The starting design is a 63-residue minibinder with three helices, set against a DUF1795 domain-containing protein from Cellvibrio.

Target sequence: MVTDILNKLRFYLAVVSQAALLLFASATQATTVHLAPGLEITLPSSLALDVIPPQDQISSPVIAGVISGEPGYFIAANKVKTWEKNSVLWKRLESEIRKRSTDGEFTLNQRGHFVTRTNDKVWFHVYHYTTAEQSHQQVYFLLKDQRTTYWITLTMVEGVDINLTIPIAKALIRRARVI

Starting binder sequence: MKFSKKQQEFLKRLPKFGNEKGIILLESLIINLRVVFPGDEEAKKQIEFYEEIIEILKKEKKK

In silico complex, binder last:
């Protein structure tokens, strides 16, 4: 019994120490990406992320998250030109989803909010819907400061576990800076 | 070839993750442009660019 407890404690400490080392290493070798005009996101090197460059000066880069050696999720952002209420943007999104989805149906599985490290507010919605070709899980984030709104999306390839990808996207967005 | 130089460079990166994943990405980008930039002419051009690529990727899948 005591030996079993010591082994569990040793395992826990090793896991925590490895996580701490990864966090420190990523902080020293981080890469900054401008996902949208005035929106900086820092990519820790410890995460398996790839950057798909923009195809011209008016498009933005896309972050691709690698799972088992292949892209499994994508993060993209756009700057909203004019400040709009969140409800307007959510309604517009849901209209677009209805146009694409089977029978105009979708499920809003989750709502949430959090703050970035610089105290900007972020709201997010999690949607599930089907099209003729496949099922979709998508997460939409609205990051707002006093003057600017950023529309940030997390798009998963079918079969990717949303419980793995949402925490990663939230961690990246918490480190976002509005310049 | 039917693609511009910029489309060709973008397409070279898409085969790394297959036509299915490329279509998923491009469709999500189209939704984003429609939500964020309704009625915007530059966004319309970008949407048309993505739609052209999607149609070609879908044709290659059928073969």
């Amino acid at each position: 019994m005591v030996t079993d407890i010591l082994n569990k404690l040793r395992f826990y400490l090793a896991v925590v120490s490895q996580a701490a080392l990864l966090l420190f290493a990523s902080a020293t070798q981080a890469t900054t990406v401008h996902l949208a005009p005035g929106l900086e996101i820092t990519l820790p090197s410890s995460l398996a992320l790839d950057v798909i460059p923009p195809q011209d000066q008016i498009s933005s880069p896309v972050i691709a998250g690698v799972i088992s050696g292949e892209p499994g999720y994508f993060i993209a952002a756009n700057k909203v030109k004019t400040w709009e209420k969140n409800s307007v943007l959510w309604k517009r999104l849901e209209s677009e989803i209805r146009k694409r989805s089977t029978d105009g149906e979708f499920t809003l599985n989750q709502r949430g909010h959090f703050v970035t490290r610089t105290n900007d507010k972020v709201w997010f919605h999690v949607y599930h819907y089907t099209t003729a070709e496949q099922s979709h899980q998508q997460v939409y984030f609205l990051l707002k400061d006093q003057r600017t709104t950023y529309w940030i999306t997390l798009t998963m390839v079918e079969g990717v576990d949303i419980n793995l990808t949402i925490p990663i996207a939230k961690a990246l967005i918490r480190r976002a800076r509005v310049i | 070839m039917k693609f511009s130089k910029k489309q060709q460079e973008f397409l070279k990166r898409l085969p790394k993750f297959g036509n299915e994943k490329g279509i998923i990405l491009l469709e999500s980008l189209i939704i984003n442009l429609r939500v964020v930039f309704p009625g915007d002419e530059e966004a319309k051009k970008q949407i048309e660019f993505y739609e052209e690529i999607i149609e070609i990727l879908k044709k290659e899948k059928k073969k």

The binder's second helix lies across the target's strands. Its L25 and L29 rest on target F74 and V62, its S28 hydrogen-bonds to target T155, and its N32, V35 and V36 gather around target W151. The first and third helices meet the target loop containing Q55. All structures and binding effects described here are predicted by computation, and none has been measured.

What happens when the binder takes the substitutions K21R, N32D, L33H and Q46S? The modelled interface improves. R21 keeps the salt bridge to target E70, D32 keeps the hydrogen bonds to target W151 and T153, and H33 only grazes the surface. The shorter S46 hydrogen-bonds to target D56 as well as Q55, while binder R13 gains a salt bridge to target D50. These added polar links may explain the gain, though no substitution can be credited alone. This variant becomes the baseline.

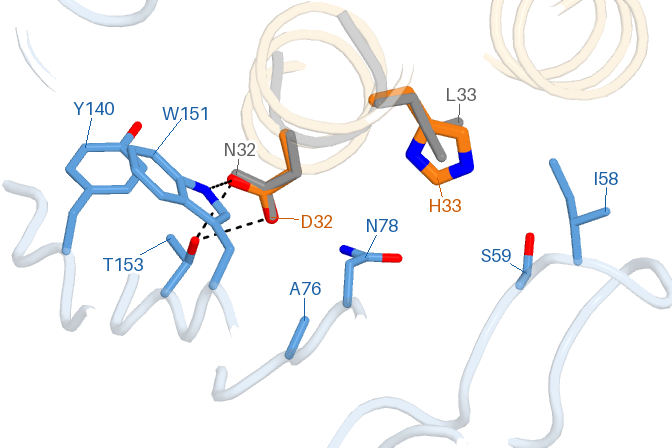
N32D and L33H are shown near target N78, W151 and T153, with old side chains gray, new ones orange and target residues blue. Only one of the repeated predictions is pictured each time, with dashes for its possible hydrogen bonds; the text counts only contacts that most of the models share.

How does that baseline respond to R13H, F17L, E42Q and K61R? The variant scores above it. H13 trades the salt bridge with target D50 for a hydrogen bond, L17 covers target P71 and F74 but gives up I52 and A64, and Q42 stays on target I58. R61 forms a salt bridge with target E133, where lysine had no lasting contact. That new charge pair plausibly helps offset the trimmed contacts. All four substitutions carry forward into the baseline.

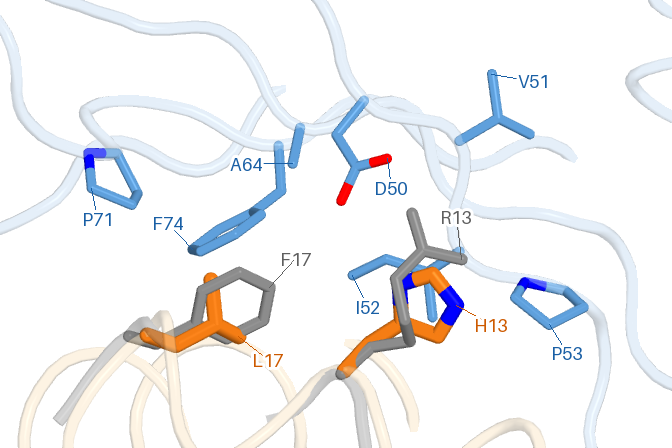
R13H and F17L are shown with target D50, I52, P71 and F74.

What about E9M, E27Y, D32L and F49D? The modelled interface deteriorates sharply. L32 still touches target W151, but its hydrocarbon side chain cannot hydrogen-bond to that residue or T153. M9 and D49 let go of target P53 and Q55, respectively. New packing by Y27 on target T131 and H136 apparently cannot repay these losses, and the baseline stands.

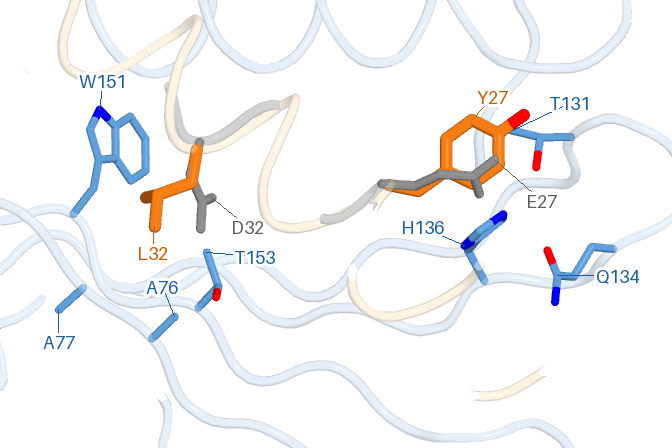
D32L and E27Y appear with target T131, H136, W151 and T153.

Where do K6M, D32N, R34K and Y50F leave the design? It scores about level with the baseline, which is retained. N32 preserves the hydrogen bonds to target W151 and T153, suggesting that bonding matters more here than charge. M6 lies along the target's Q55 loop, and K34, like arginine, sits against target E96. Lacking a hydroxyl, F50 loses its hydrogen bonds to target Q55 and S59, though binder H33 picks up one to the latter.

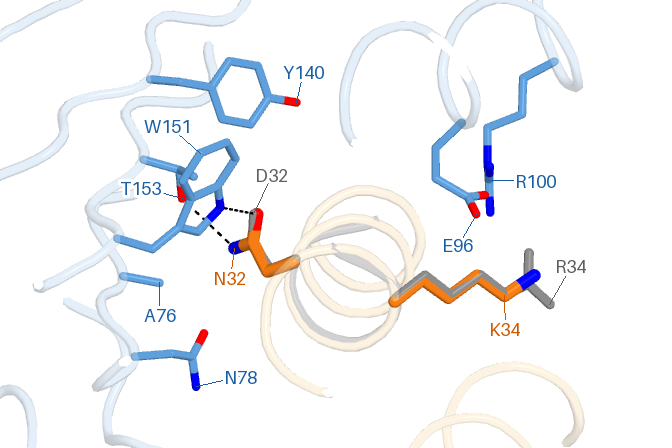
D32N and R34K are drawn with target E96, R100, W151 and T153.

What follows from E9F, H33Y, P38Y and A43M? By the model, this variant is far less likely to bind, and it is dropped. F9 and Y38 keep their target partners, P53 and R92, Y33 remains marginal, and M43 settles on target I58. Elsewhere, binder H13 leaves target I52, binder Y50 loses its bond to target S59, and binder E27 nears the like charge of target E133. These modest shifts do not fully explain so large a fall.

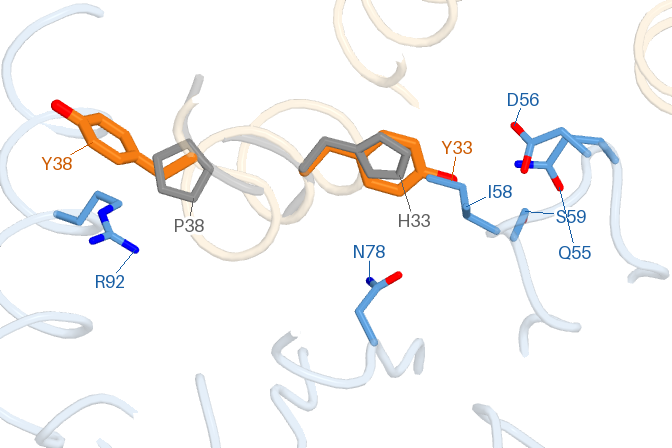
H33Y and P38Y are shown near target S59, N78 and R92, with the old binder laid onto the new pose.

How do R21K, D32N, V35I and S46Q fare together? They score below the baseline and are not kept. K21 makes a salt bridge with target E70, N32 holds its hydrogen bonds, and I35 extends to target E96. However, Q46 no longer hydrogen-bonds to target D56, and binder Q7 and K16 lose target Q55 and D50. The loosening along that stretch of the target may outweigh the gains.

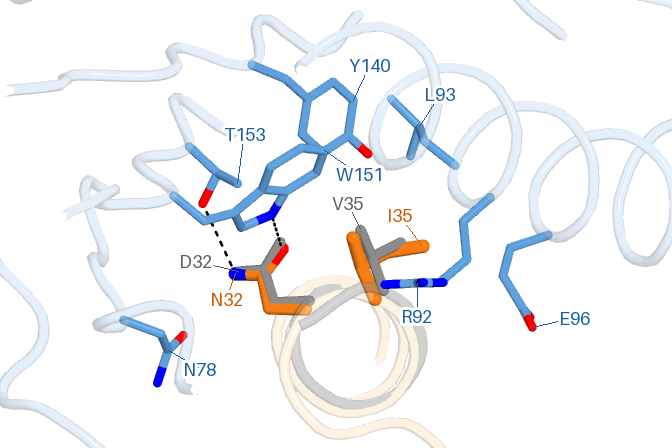
V35I and D32N appear among target R92, L93, W151 and T153.

What do K16D, L25Y, I31F and K58E do? The modelled interface deteriorates greatly, so the baseline stays. The aromatic rings add packing, Y25 on target I52 and F31 on target L93, E96 and I97. But D16 forfeits the salt bridge to target D50, and E58 brings negative charge near target E133. Reversing charges beside these acidic residues is a likely cost, although the larger rings may also fit poorly.

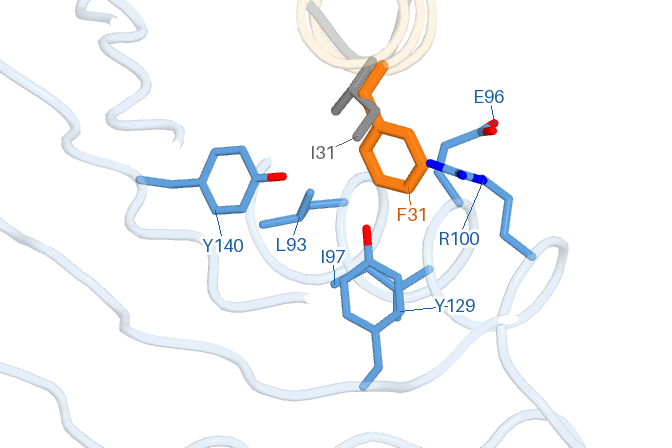
I31F is shown with target L93, E96, I97 and R100, with the old binder laid onto the new pose.

And if the substitutions are I30V, H33L, R34K and D40N? Binding becomes less likely, by the model, and none is adopted. V30 and L33 stay at the fringe, and K34 keeps the contacts of arginine. Neutral N40 loses the salt bridge to target K81, while binder K16 loses its own to target D50. Those missing charge pairs offer the simplest explanation.

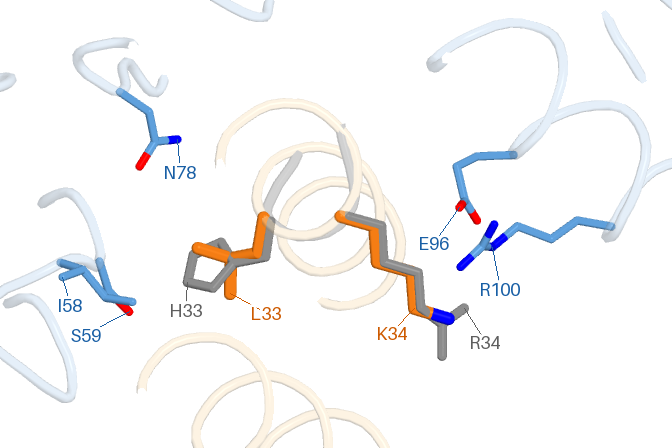
R34K and H33L are drawn with target N78, E96 and R100.

What comes of I24F, H33Y, Q42S and K58I? This variant scores below the baseline and is set aside. F24 adds target H136, Y33 now hydrogen-bonds to target S59, and I58 of the binder has no stable partner. The short S42 largely withdraws from target I58, and binder K6 and Q7 lose some of their hold on the target's Q55 loop. Weaker support for that loop may be responsible.

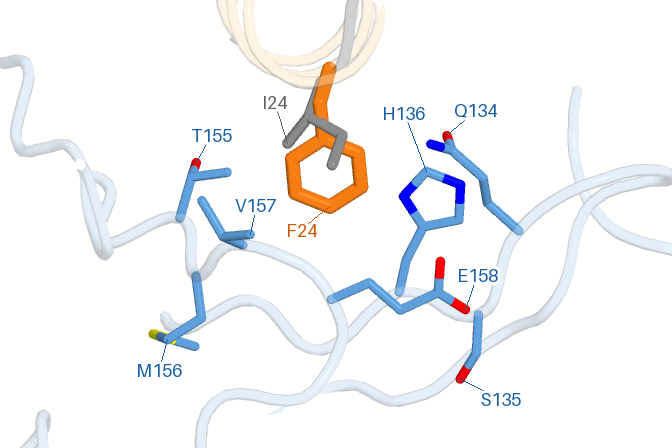
I24F is shown with target Q134, H136 and V157.

How does the binder take E27Y, I30D, R34L and K58Y? It scores far below the baseline, which remains in place. Beforehand, R34 leans on target E96, E27 and I30 just brush target H136 and R100, and K58 has no regular contact. The variant cannot be placed reliably on the target, so there are no trustworthy new contacts to explain the result.

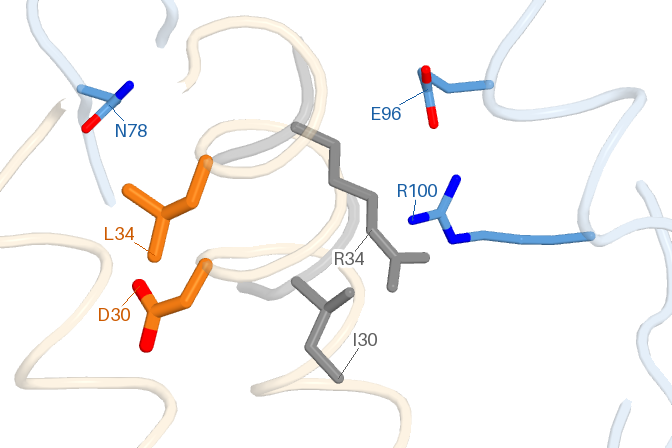
R34L and I30D are drawn with target N78, E96 and R100.

What is the effect of H13M, I24Y, V36S and Y50L? The modelled interface deteriorates markedly, and the variant is discarded. Y24 gains hydrogen bonds to target E158 and the S135 backbone. In exchange, M13 loses the bond to target D50, and L50 those to target Q55 and S59. S36 makes a backbone bond with target K81 but leaves target V80 and W151. Uncovering that hydrophobic patch probably adds to the cost of the lost bonds.

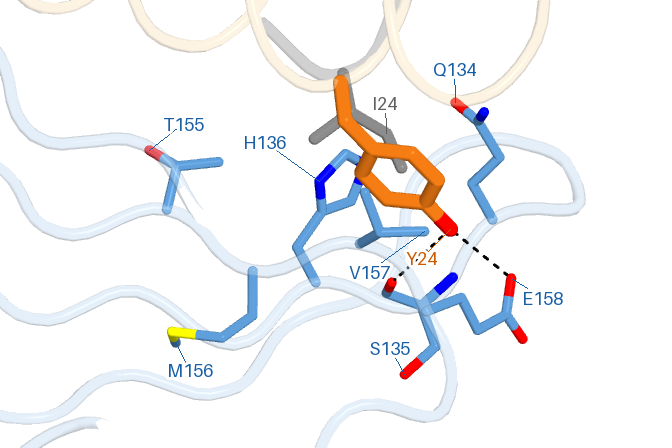
I24Y appears with target Q134, S135, H136 and E158.

Where does a variant with F10Y, L29I, I31Y and F37Y land? It scores well below the baseline, by a large margin, and goes no further. Y31 hydrogen-bonds to target R100, and Y37 to target N78 and the K79 backbone. Yet Y10 leaves target I52, I29 scarcely reaches target V62, and binder K6 comes off the target's Q55 loop. Isoleucine branches closer to the backbone than leucine, so shape may matter here even when size is unchanged.

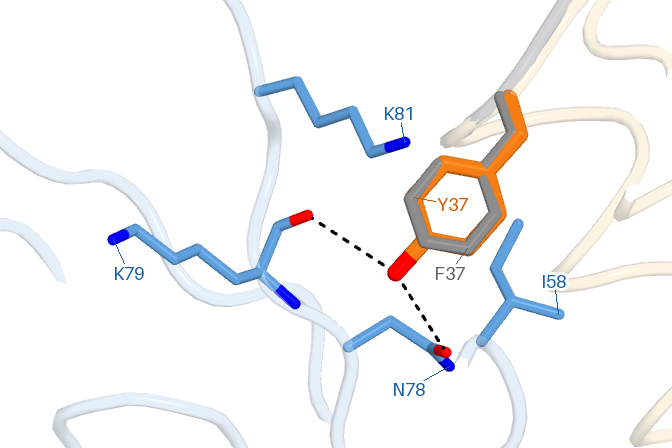
F37Y is shown with target I58, N78, K79 and K81.

What if the binder carries K16L, I23V, P38N and K58R? The model makes it less likely to bind, and the baseline holds. N38 still meets target R92, V23 only skims target Q134, and R58 finds no consistent partner. The clearest change is L16, which exchanges the salt bridge to target D50 for packing on target P71. This suggests that the charge pair is worth keeping, without isolating its effect.

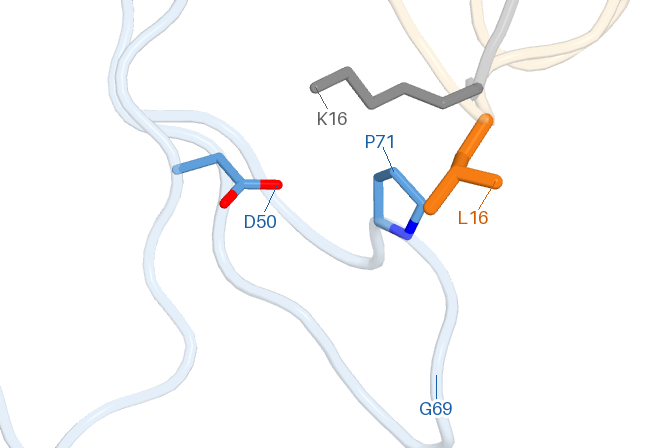
K16L is drawn with target D50, G69 and P71.

How do F10L, K16L, R21Q and L25R change things? The modelled interface deteriorates steeply, and none carries forward. L10 loses target I52, L16 loses target D50, and Q21 shifts its hydrogen bond from the backbone of target P71 to that of E158. R25 stays on target F74 but leaves V62. A charged side chain on this nonpolar surface is probably costly, since it must shed water without a compensating partner.

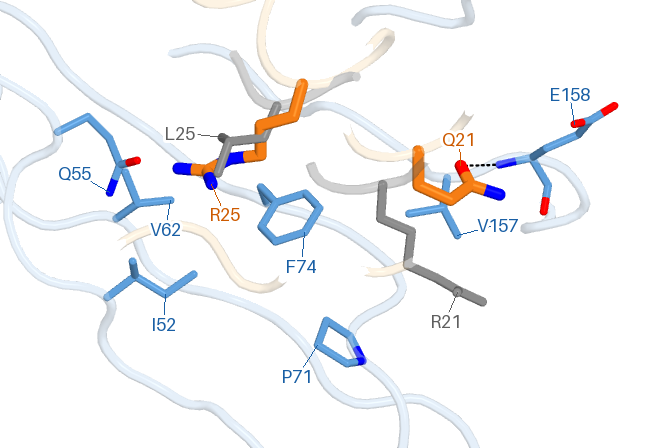
R21Q and L25R appear with target V62, P71, F74 and E158.

What about L25V, V35L, F49L and K58H? By the model, binding is much less likely, so the baseline is kept. The shorter V25 loses target V62, as does binder L29. L35 keeps its packing but not its backbone hydrogen bond to target R92, L49 falls away from target Q55, and H58 merely grazes target A132. Hydrophobic character alone seems insufficient without suitable reach and shape.

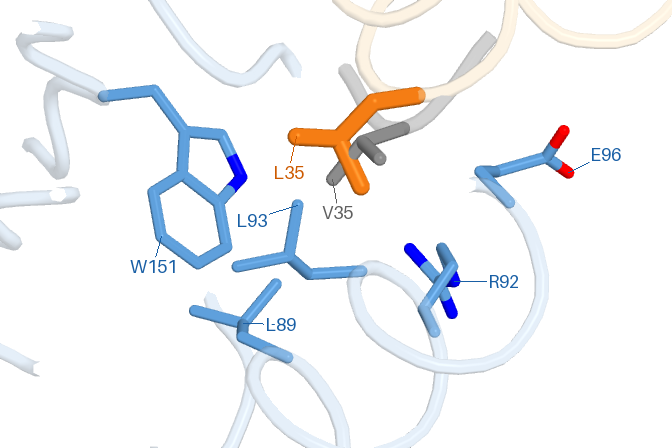
V35L is shown with target R92, L93 and W151.

What results from K16S, R21A, V35A and S46L? The variant scores below the baseline and is not adopted. S16 loses the salt bridge to target D50, and A21 touches target F74 in place of P71 and V157. A35 keeps its backbone bond to target R92 but packs only against W151, while L46 swaps the hydrogen bond to target D56 for contact with Q57. The decline plausibly reflects both lost polar links and thinner packing.

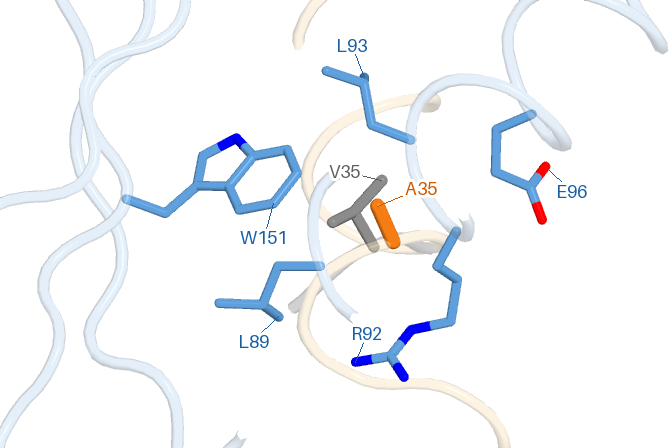
V35A is drawn with target R92, L93 and W151.

The best design overall is therefore the second variant, carrying R13H, F17L, K21R, N32D, L33H, E42Q, Q46S and K61R. It scores far above the starting design, and its interface is predicted with confidence.

Final binder sequence: MKFSKKQQEFLKHLPKLGNERGIILLESLIIDHRVVFPGDEQAKKSIEFYEEIIEILKKERKK

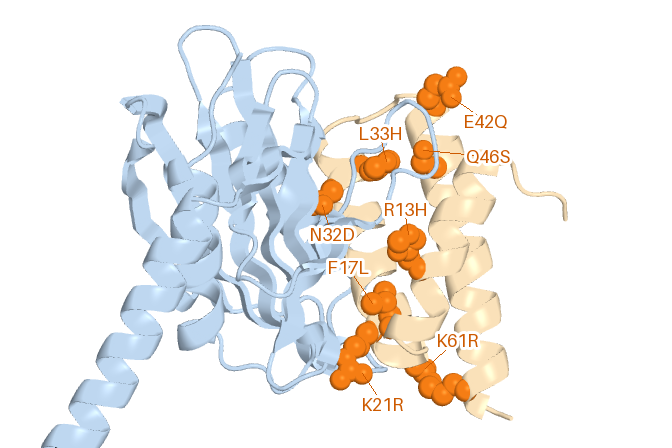
The whole final complex shows the target in pale blue and the binder in pale orange, with side chains that differ from the start as orange spheres.

What, then, does this target want from a binder? Because substitutions come in groups, each preference is an inference. At the center, the predictions favor closely fitted aliphatic side chains: binder L25 and L29 over target F74 and V62, and binder V35 and V36 around target W151. Among them belong small hydrogen-bonding residues, serine at binder position 28 for target T155 and aspartate or asparagine at 32 for target W151 and T153.

Around the rim, the predictions favor complementary charges, with binder K16, D40 and R61 facing target D50, K81 and E133. They also favor a well-supported target Q55 loop, held by aromatic residues at binder positions 10, 49 and 50 and by the binder's polar Q7 and S46. They disfavor charge or shortening at binder position 25, acids beside the target's acidic residues, and bulky additions that gain local contacts while the hold on that loop slips.